# A nanobody against the ribonuclease P protein component

The target was the ribonuclease P protein component from Candidatus Kaiserbacteria.

Target sequence: MTRDVRLKRADVAAFGRPSKRFHGALFSLSVAPLPPVRQWAYACIVSKRVAGKATHRNRIKRRCREAARRSLKEFPPQKPAALVFRAKEAAGEATFADIDADVRALVDKIARTGYNLSQ

Starting nanobody, numbered sequentially along the chain: QVKLEESGGGLVQAGGSLRLSCAASERSLSKYAMAWFRQAPGAEREFVAVITGRFGITYYADSVKGRFTISRDNAKVTVYLQMNNLKREDTAVYFCAVIKRDGGLDDPDYVDYWGQGTQVTVSS

All structures and binding outcomes described here were predicted by computation, and none was measured.

## CDR3 and CDR2 around target Arg104

The first candidate made two replacements in the nanobody's CDR3, Gly104→Ser and Asp106→Arg. Gly104 had grazed target Arg70, while Asp106 had formed a salt bridge with target Arg104 but lay near the like-charged target Glu74. The pair brought a predicted gain and became the incumbent, the best design so far. Ser104 brushed target Phe96, and Arg106 bridged to Glu74 while resting against the target's Arg104. Pairing with Glu74 may have outweighed the new repulsion between arginines, though the two replacements were not separated here.

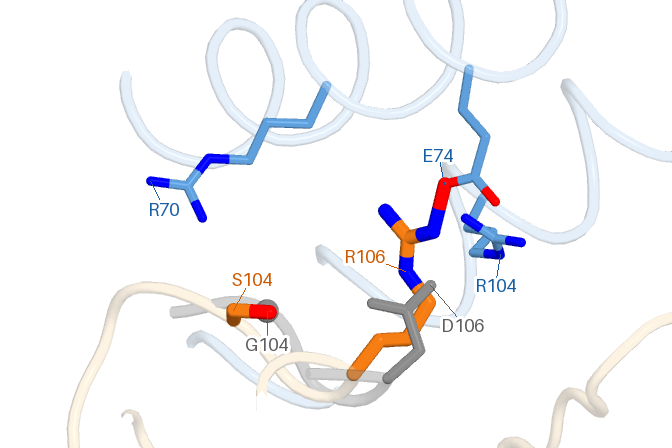
Asp106→Arg and Gly104→Ser near target Arg70, Glu74 and Arg104, with old side chains gray, new ones orange and target residues blue. Only one of the repeated predictions is pictured each time, with dashes for its possible hydrogen bonds; the description keeps to bonds found in a majority of the models.

Tyr59→Arg replaced a CDR2 ring that lay against target Arg104. A large loss was predicted, and the candidate could not be placed reliably on the target. An aromatic face suits arginine's flat, charged tip, so losing the ring probably mattered, perhaps compounded by charge repulsion.

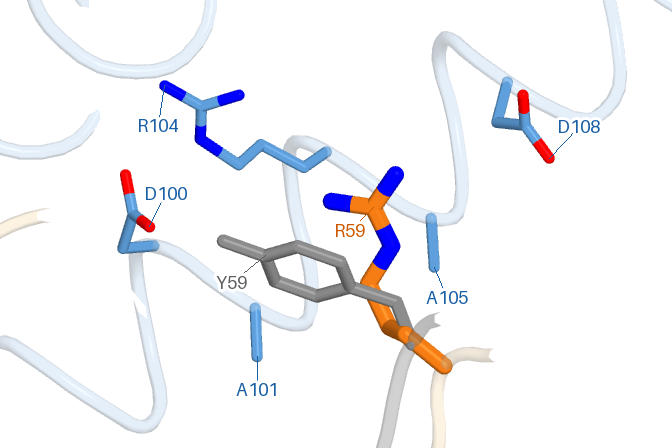
Tyr59→Arg with target Asp100, Ala101, Arg104, Ala105 and Asp108.

Also in CDR2, Arg54→Ala removed a side chain that leaned on target Glu93, formed a salt bridge with it and hydrogen-bonded to its backbone. This was predicted to be harmful. Alanine only skimmed target Asp98, presumably leaving Glu93 without its partner.

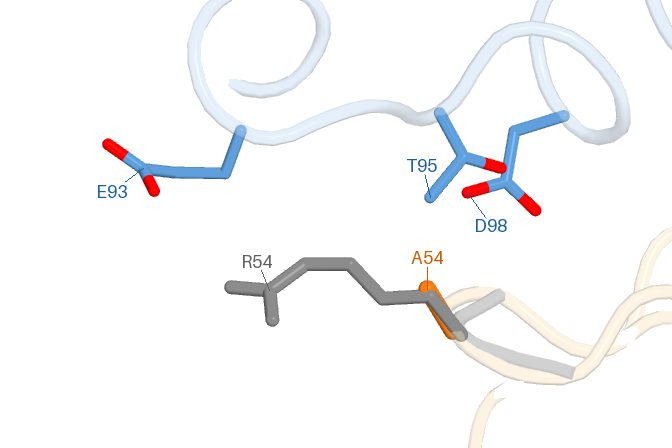
Arg54→Ala with target Glu93, Thr95 and Asp98.

Tyr59→Ala came together with Gly103→Phe in CDR3, where the glycine backbone had hydrogen-bonded to target Arg70. The combination was expected to hurt greatly, and no dependable binding geometry emerged. Either the missing ring beside target Arg104 or the new bulk in CDR3 could have been responsible.

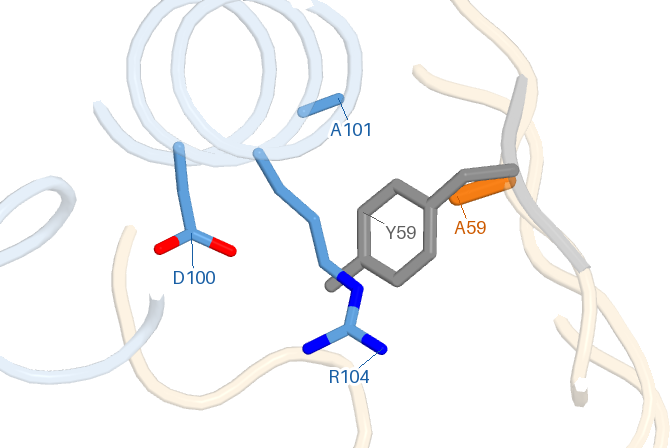
Tyr59→Ala, laid onto the earlier design's pose, with target Asp100, Ala101 and Arg104.

Leu105→Ala and Arg106→Lys altered adjacent CDR3 residues. The leucine had nestled against target Ala97 and Asp100, and the arginine had engaged target Glu74 and Arg104. The result was a predicted loss, with an uncertain pose. Lysine kept the positive charge, so the cost may have come from losing arginine's broad hydrogen-bonding group, leucine's bulk, or both.

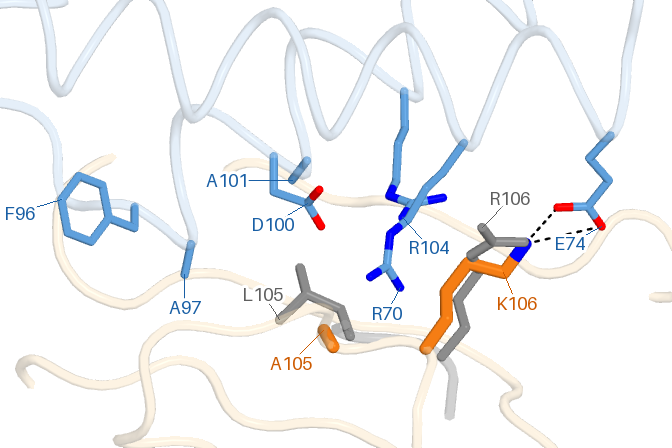
Leu105→Ala and Arg106→Lys with target Arg70, Glu74, Phe96, Ala97, Asp100, Ala101 and Arg104.

Tyr59→Pro with Leu105→Gly removed the side chains that met target Arg104, Ala97 and Asp100. The pair was predicted to be strongly deleterious and left the binding mode unresolved. Both replacements gave up contact surface and could have disturbed the backbone, so neither could be singled out.

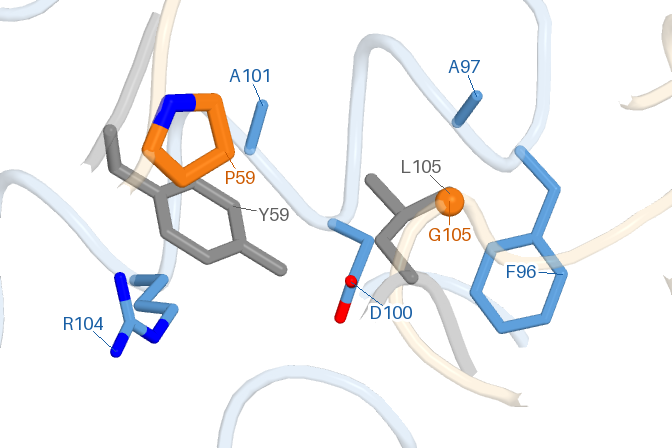
Tyr59→Pro and Leu105→Gly with target Phe96, Ala97, Asp100, Ala101 and Arg104.

## The surface from target Arg70 to Asp98

Tyr110→Arg changed a CDR3 residue that made only glancing contact with target Arg70. It was predicted to be beneficial, and this candidate became the incumbent. Arg110 found no consistent partner on the target, and the backbone hydrogen bond from the nanobody's Gly103 to Arg70 disappeared. The contacts did not explain the gain.

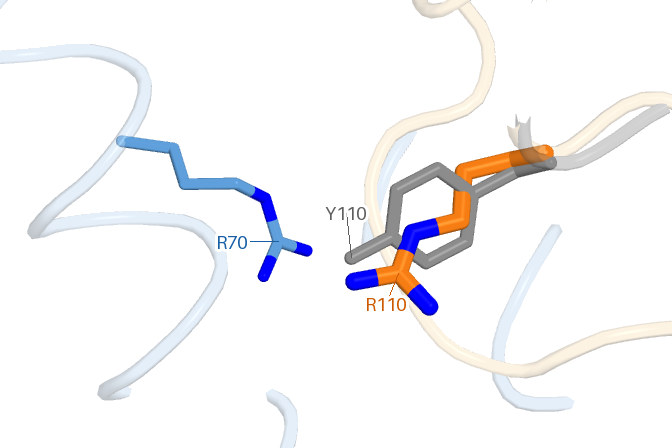
Tyr110→Arg beside target Arg70.

The next candidate combined Thr52→Lys and Phe55→Leu in CDR2. Thr52 had sat against target Ala97 and Asp98, Phe55 had covered target Leu26, Ala90, Glu93, Ala94 and Asp98, and each had hydrogen-bonded to Asp98, Phe55 through its backbone. Together the replacements were predicted to destabilize the complex severely, and no trustworthy pose remained. Lysine may have been too long for the threonine's place, or leucine too small to cover the ring's patch.

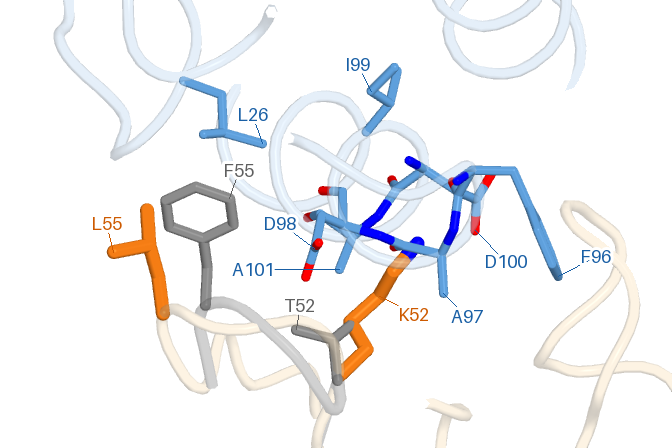
Thr52→Lys and Phe55→Leu, laid onto the earlier design's pose, with target Leu26 and Phe96 through Ala101.

Gly103→Lys added a side chain where CDR3 passed lightly over target Arg70, Phe96 and Asp100. The prediction was a large loss. Lysine merely brushed Arg70 and Phe96, although the nanobody's Ser104 gained a hydrogen bond to Arg70. Since phenylalanine here had also been part of a large loss, the loop probably depended on glycine's small size or backbone freedom.

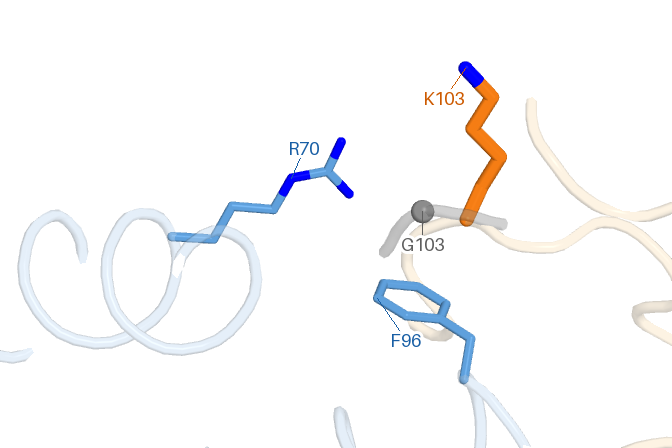
Gly103→Lys with target Arg70 and Phe96.

Gly103→Leu changed the same glycine, alongside Ala33→Leu in CDR1, where alanine had just reached target Ala97. This candidate was predicted to be very harmful. Leu33 pressed against Ala97, and Leu103 grazed target Arg70 and Asp100. In CDR2, however, Thr52 lost its contact with Ala97, and Phe55 lost both its contact with target Glu93 and its hydrogen bond to target Asp98. Added bulk at either position may have pushed CDR2 out of place.

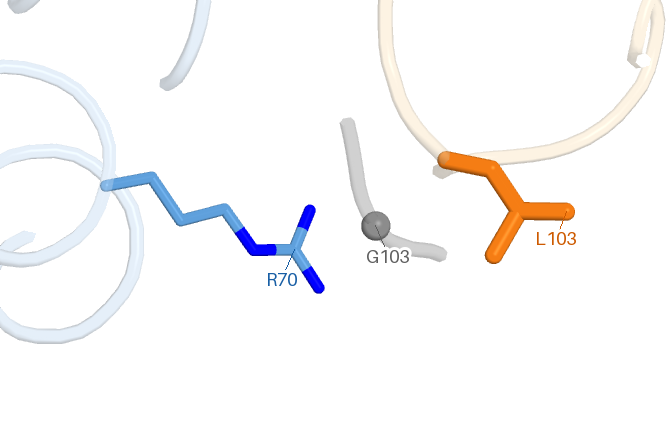
Gly103→Leu beside target Arg70.

Arg54→Ala was then tried on the current incumbent, in which the arginine still held target Glu93. It was expected to hurt. As before, alanine made only faint contact with target Asp98, supporting the inference that the bonds to Glu93 contributed in both backgrounds.

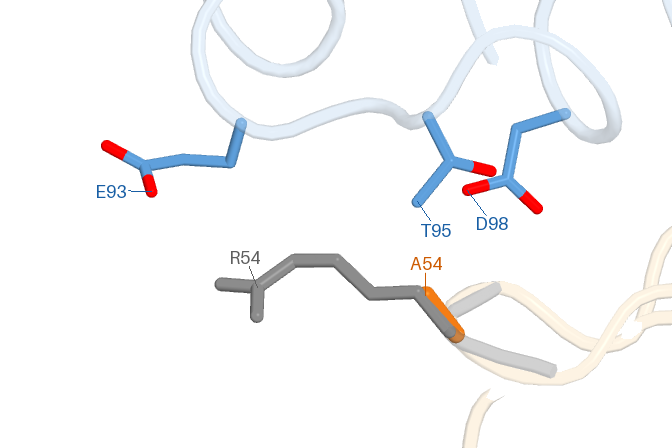
Arg54→Ala with target Glu93, Thr95 and Asp98.

## CDR3 and its neighboring loops

Ile99→Asp was paired with Ser104→Gly, a return to the starting residue. In CDR3, Ile99 had made no lasting target contact, and Ser104 had skimmed target Arg70. A large predicted gain made this candidate the incumbent. Asp99 lightly met target Ala97, while Gly104 brushed target Arg70, Phe96 and Asp100.

Farther away, framework Phe47 settled against target Arg104, and Tyr59 reached target Phe75 and hydrogen-bonded to target Asp108. The nanobody's Lys65 lost its salt bridge to Asp108, its Asp62 no longer lay near that like charge, and its Arg54 sat less snugly on target Glu93. A reshaped CDR3 may have reseated the whole nanobody, but neither replacement could be credited alone.

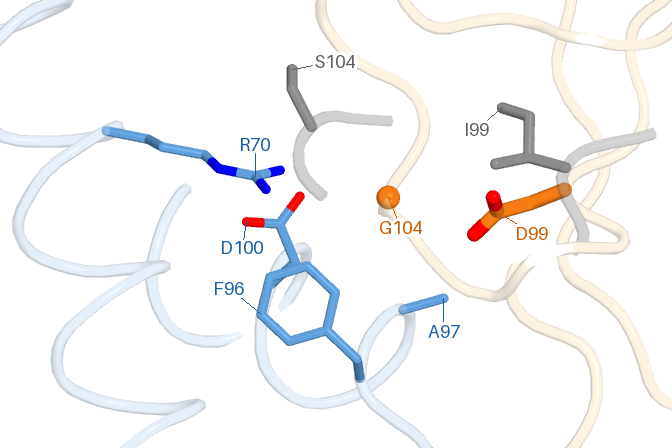
Ile99→Asp and Ser104→Gly with target Arg70, Phe96, Ala97 and Asp100.

Ala33→Phe enlarged the CDR1 residue at the edge of target Ala97. This replacement was predicted to be highly deleterious, and the complex could not be modelled with confidence. Taken with the earlier leucine candidate, it suggested little room for a large side chain here.

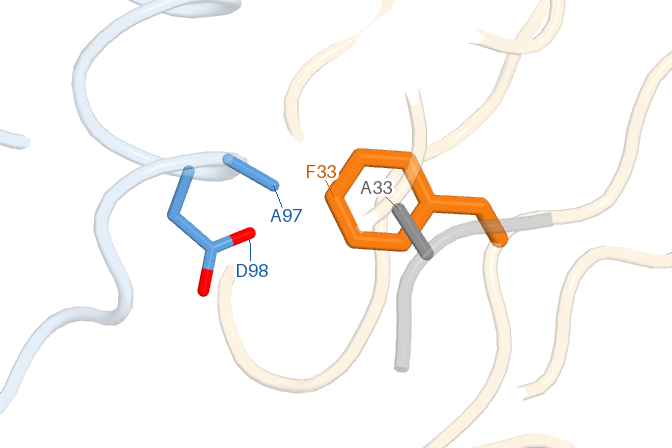
Ala33→Phe with target Ala97 and Asp98.

Ile57→Lys in CDR2 accompanied Arg110→Glu in CDR3. Ile57 had fitted among target Ala25, Leu26, Asp98, Ala101 and Asp102, while Arg110 now lay near the like-charged target Arg69 and Arg70. A large loss was predicted, with no reliable pose. Although both new residues had opposite charges nearby, lysine may have been a poor substitute against the nonpolar alanines and leucine. The glutamate's share remained unknown.

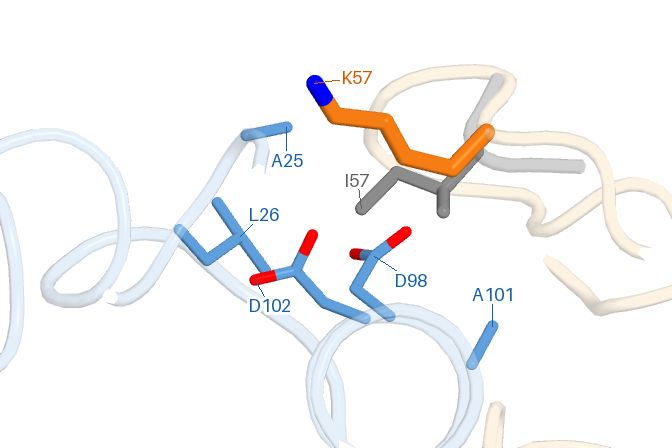
Ile57→Lys, laid onto the earlier design's pose, with target Ala25, Leu26, Asp98, Ala101 and Asp102.

Arg106→Asp restored a starting residue in CDR3. By now the arginine formed salt bridges with target Glu74 and Asp100, hydrogen-bonded to target Ser71 and the backbone of target Ala67, and lay against target Arg70 and Arg104. The reversal was predicted to destabilize the complex greatly.

Asp106 touched only the target's Arg104, forming a salt bridge. Phe47 and Tyr59 lost their recently gained contacts, while Lys65 and Arg54 recovered their earlier ones. This isolated replacement suggested that arginine's reach and multiple bonds helped set the pose, despite the positive charges around it.

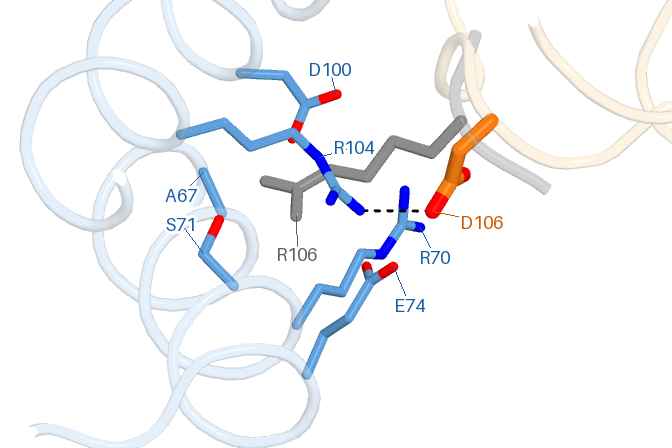
Arg106→Asp with target Ala67, Arg70, Ser71, Glu74, Asp100 and Arg104.

Gly56→Ala added a methyl group at a CDR2 position with no persistent target contact. It was predicted to be neutral, and the incumbent stayed. Alanine likewise stood clear of the target, which probably explained the tolerance, although Lys65 regained its salt bridge with target Asp108.

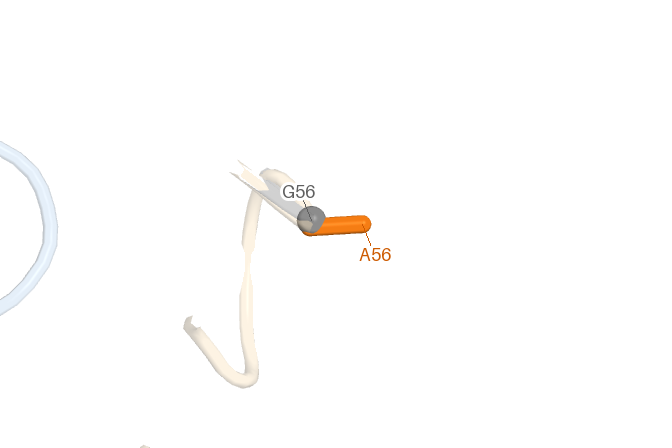
Gly56→Ala, with no target residue close enough to be drawn.

## The interface as a whole

The best design carried Ile99→Asp, Asp106→Arg and Tyr110→Arg, with glycine back at position 104. It showed a large predicted gain over the start and a confidently modelled interface.

Final nanobody: QVKLEESGGGLVQAGGSLRLSCAASERSLSKYAMAWFRQAPGAEREFVAVITGRFGITYYADSVKGRFTISRDNAKVTVYLQMNNLKREDTAVYFCAVDKRDGGLRDPDRVDYWGQGTQVTVSS

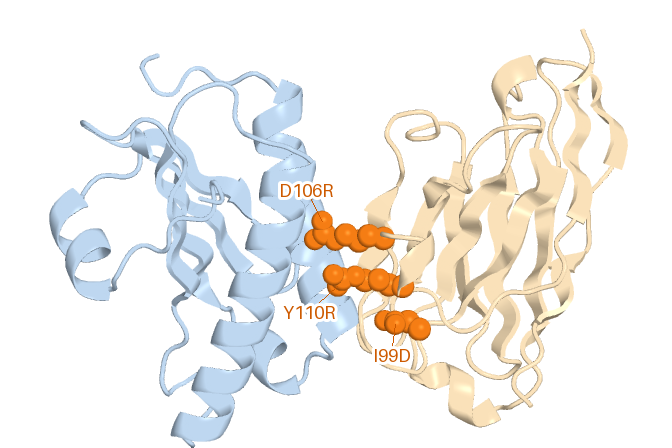
The whole final complex, with the target pale blue, the nanobody pale orange and the side chains that differ from the start as orange spheres.

The predictions favored a nanobody with arginine at 106 to reach target Glu74 and Asp100, arginine at 54 to pair with target Glu93, and tyrosine at 59 to lie against target Arg104 and bond to target Asp108. They also favored keeping compact, polar Thr52 and hydrophobic Phe55 and Ile57 around target Leu26 and Asp98, along with Leu105, although these were changed only in pairs. Asp99 with Gly104, and Arg110, were preferred for less clear reasons. The nanobody's Phe47, Asp62 and Asp102 also met the target but were never varied.

The predictions argued against bulk at nanobody positions 33 and 103, removing the ring at 59, shortening Arg54 and placing an acid at 106. On this mixed-charge surface, they favored side chains that fitted closely and made several interactions over those that simply opposed the nearest charge.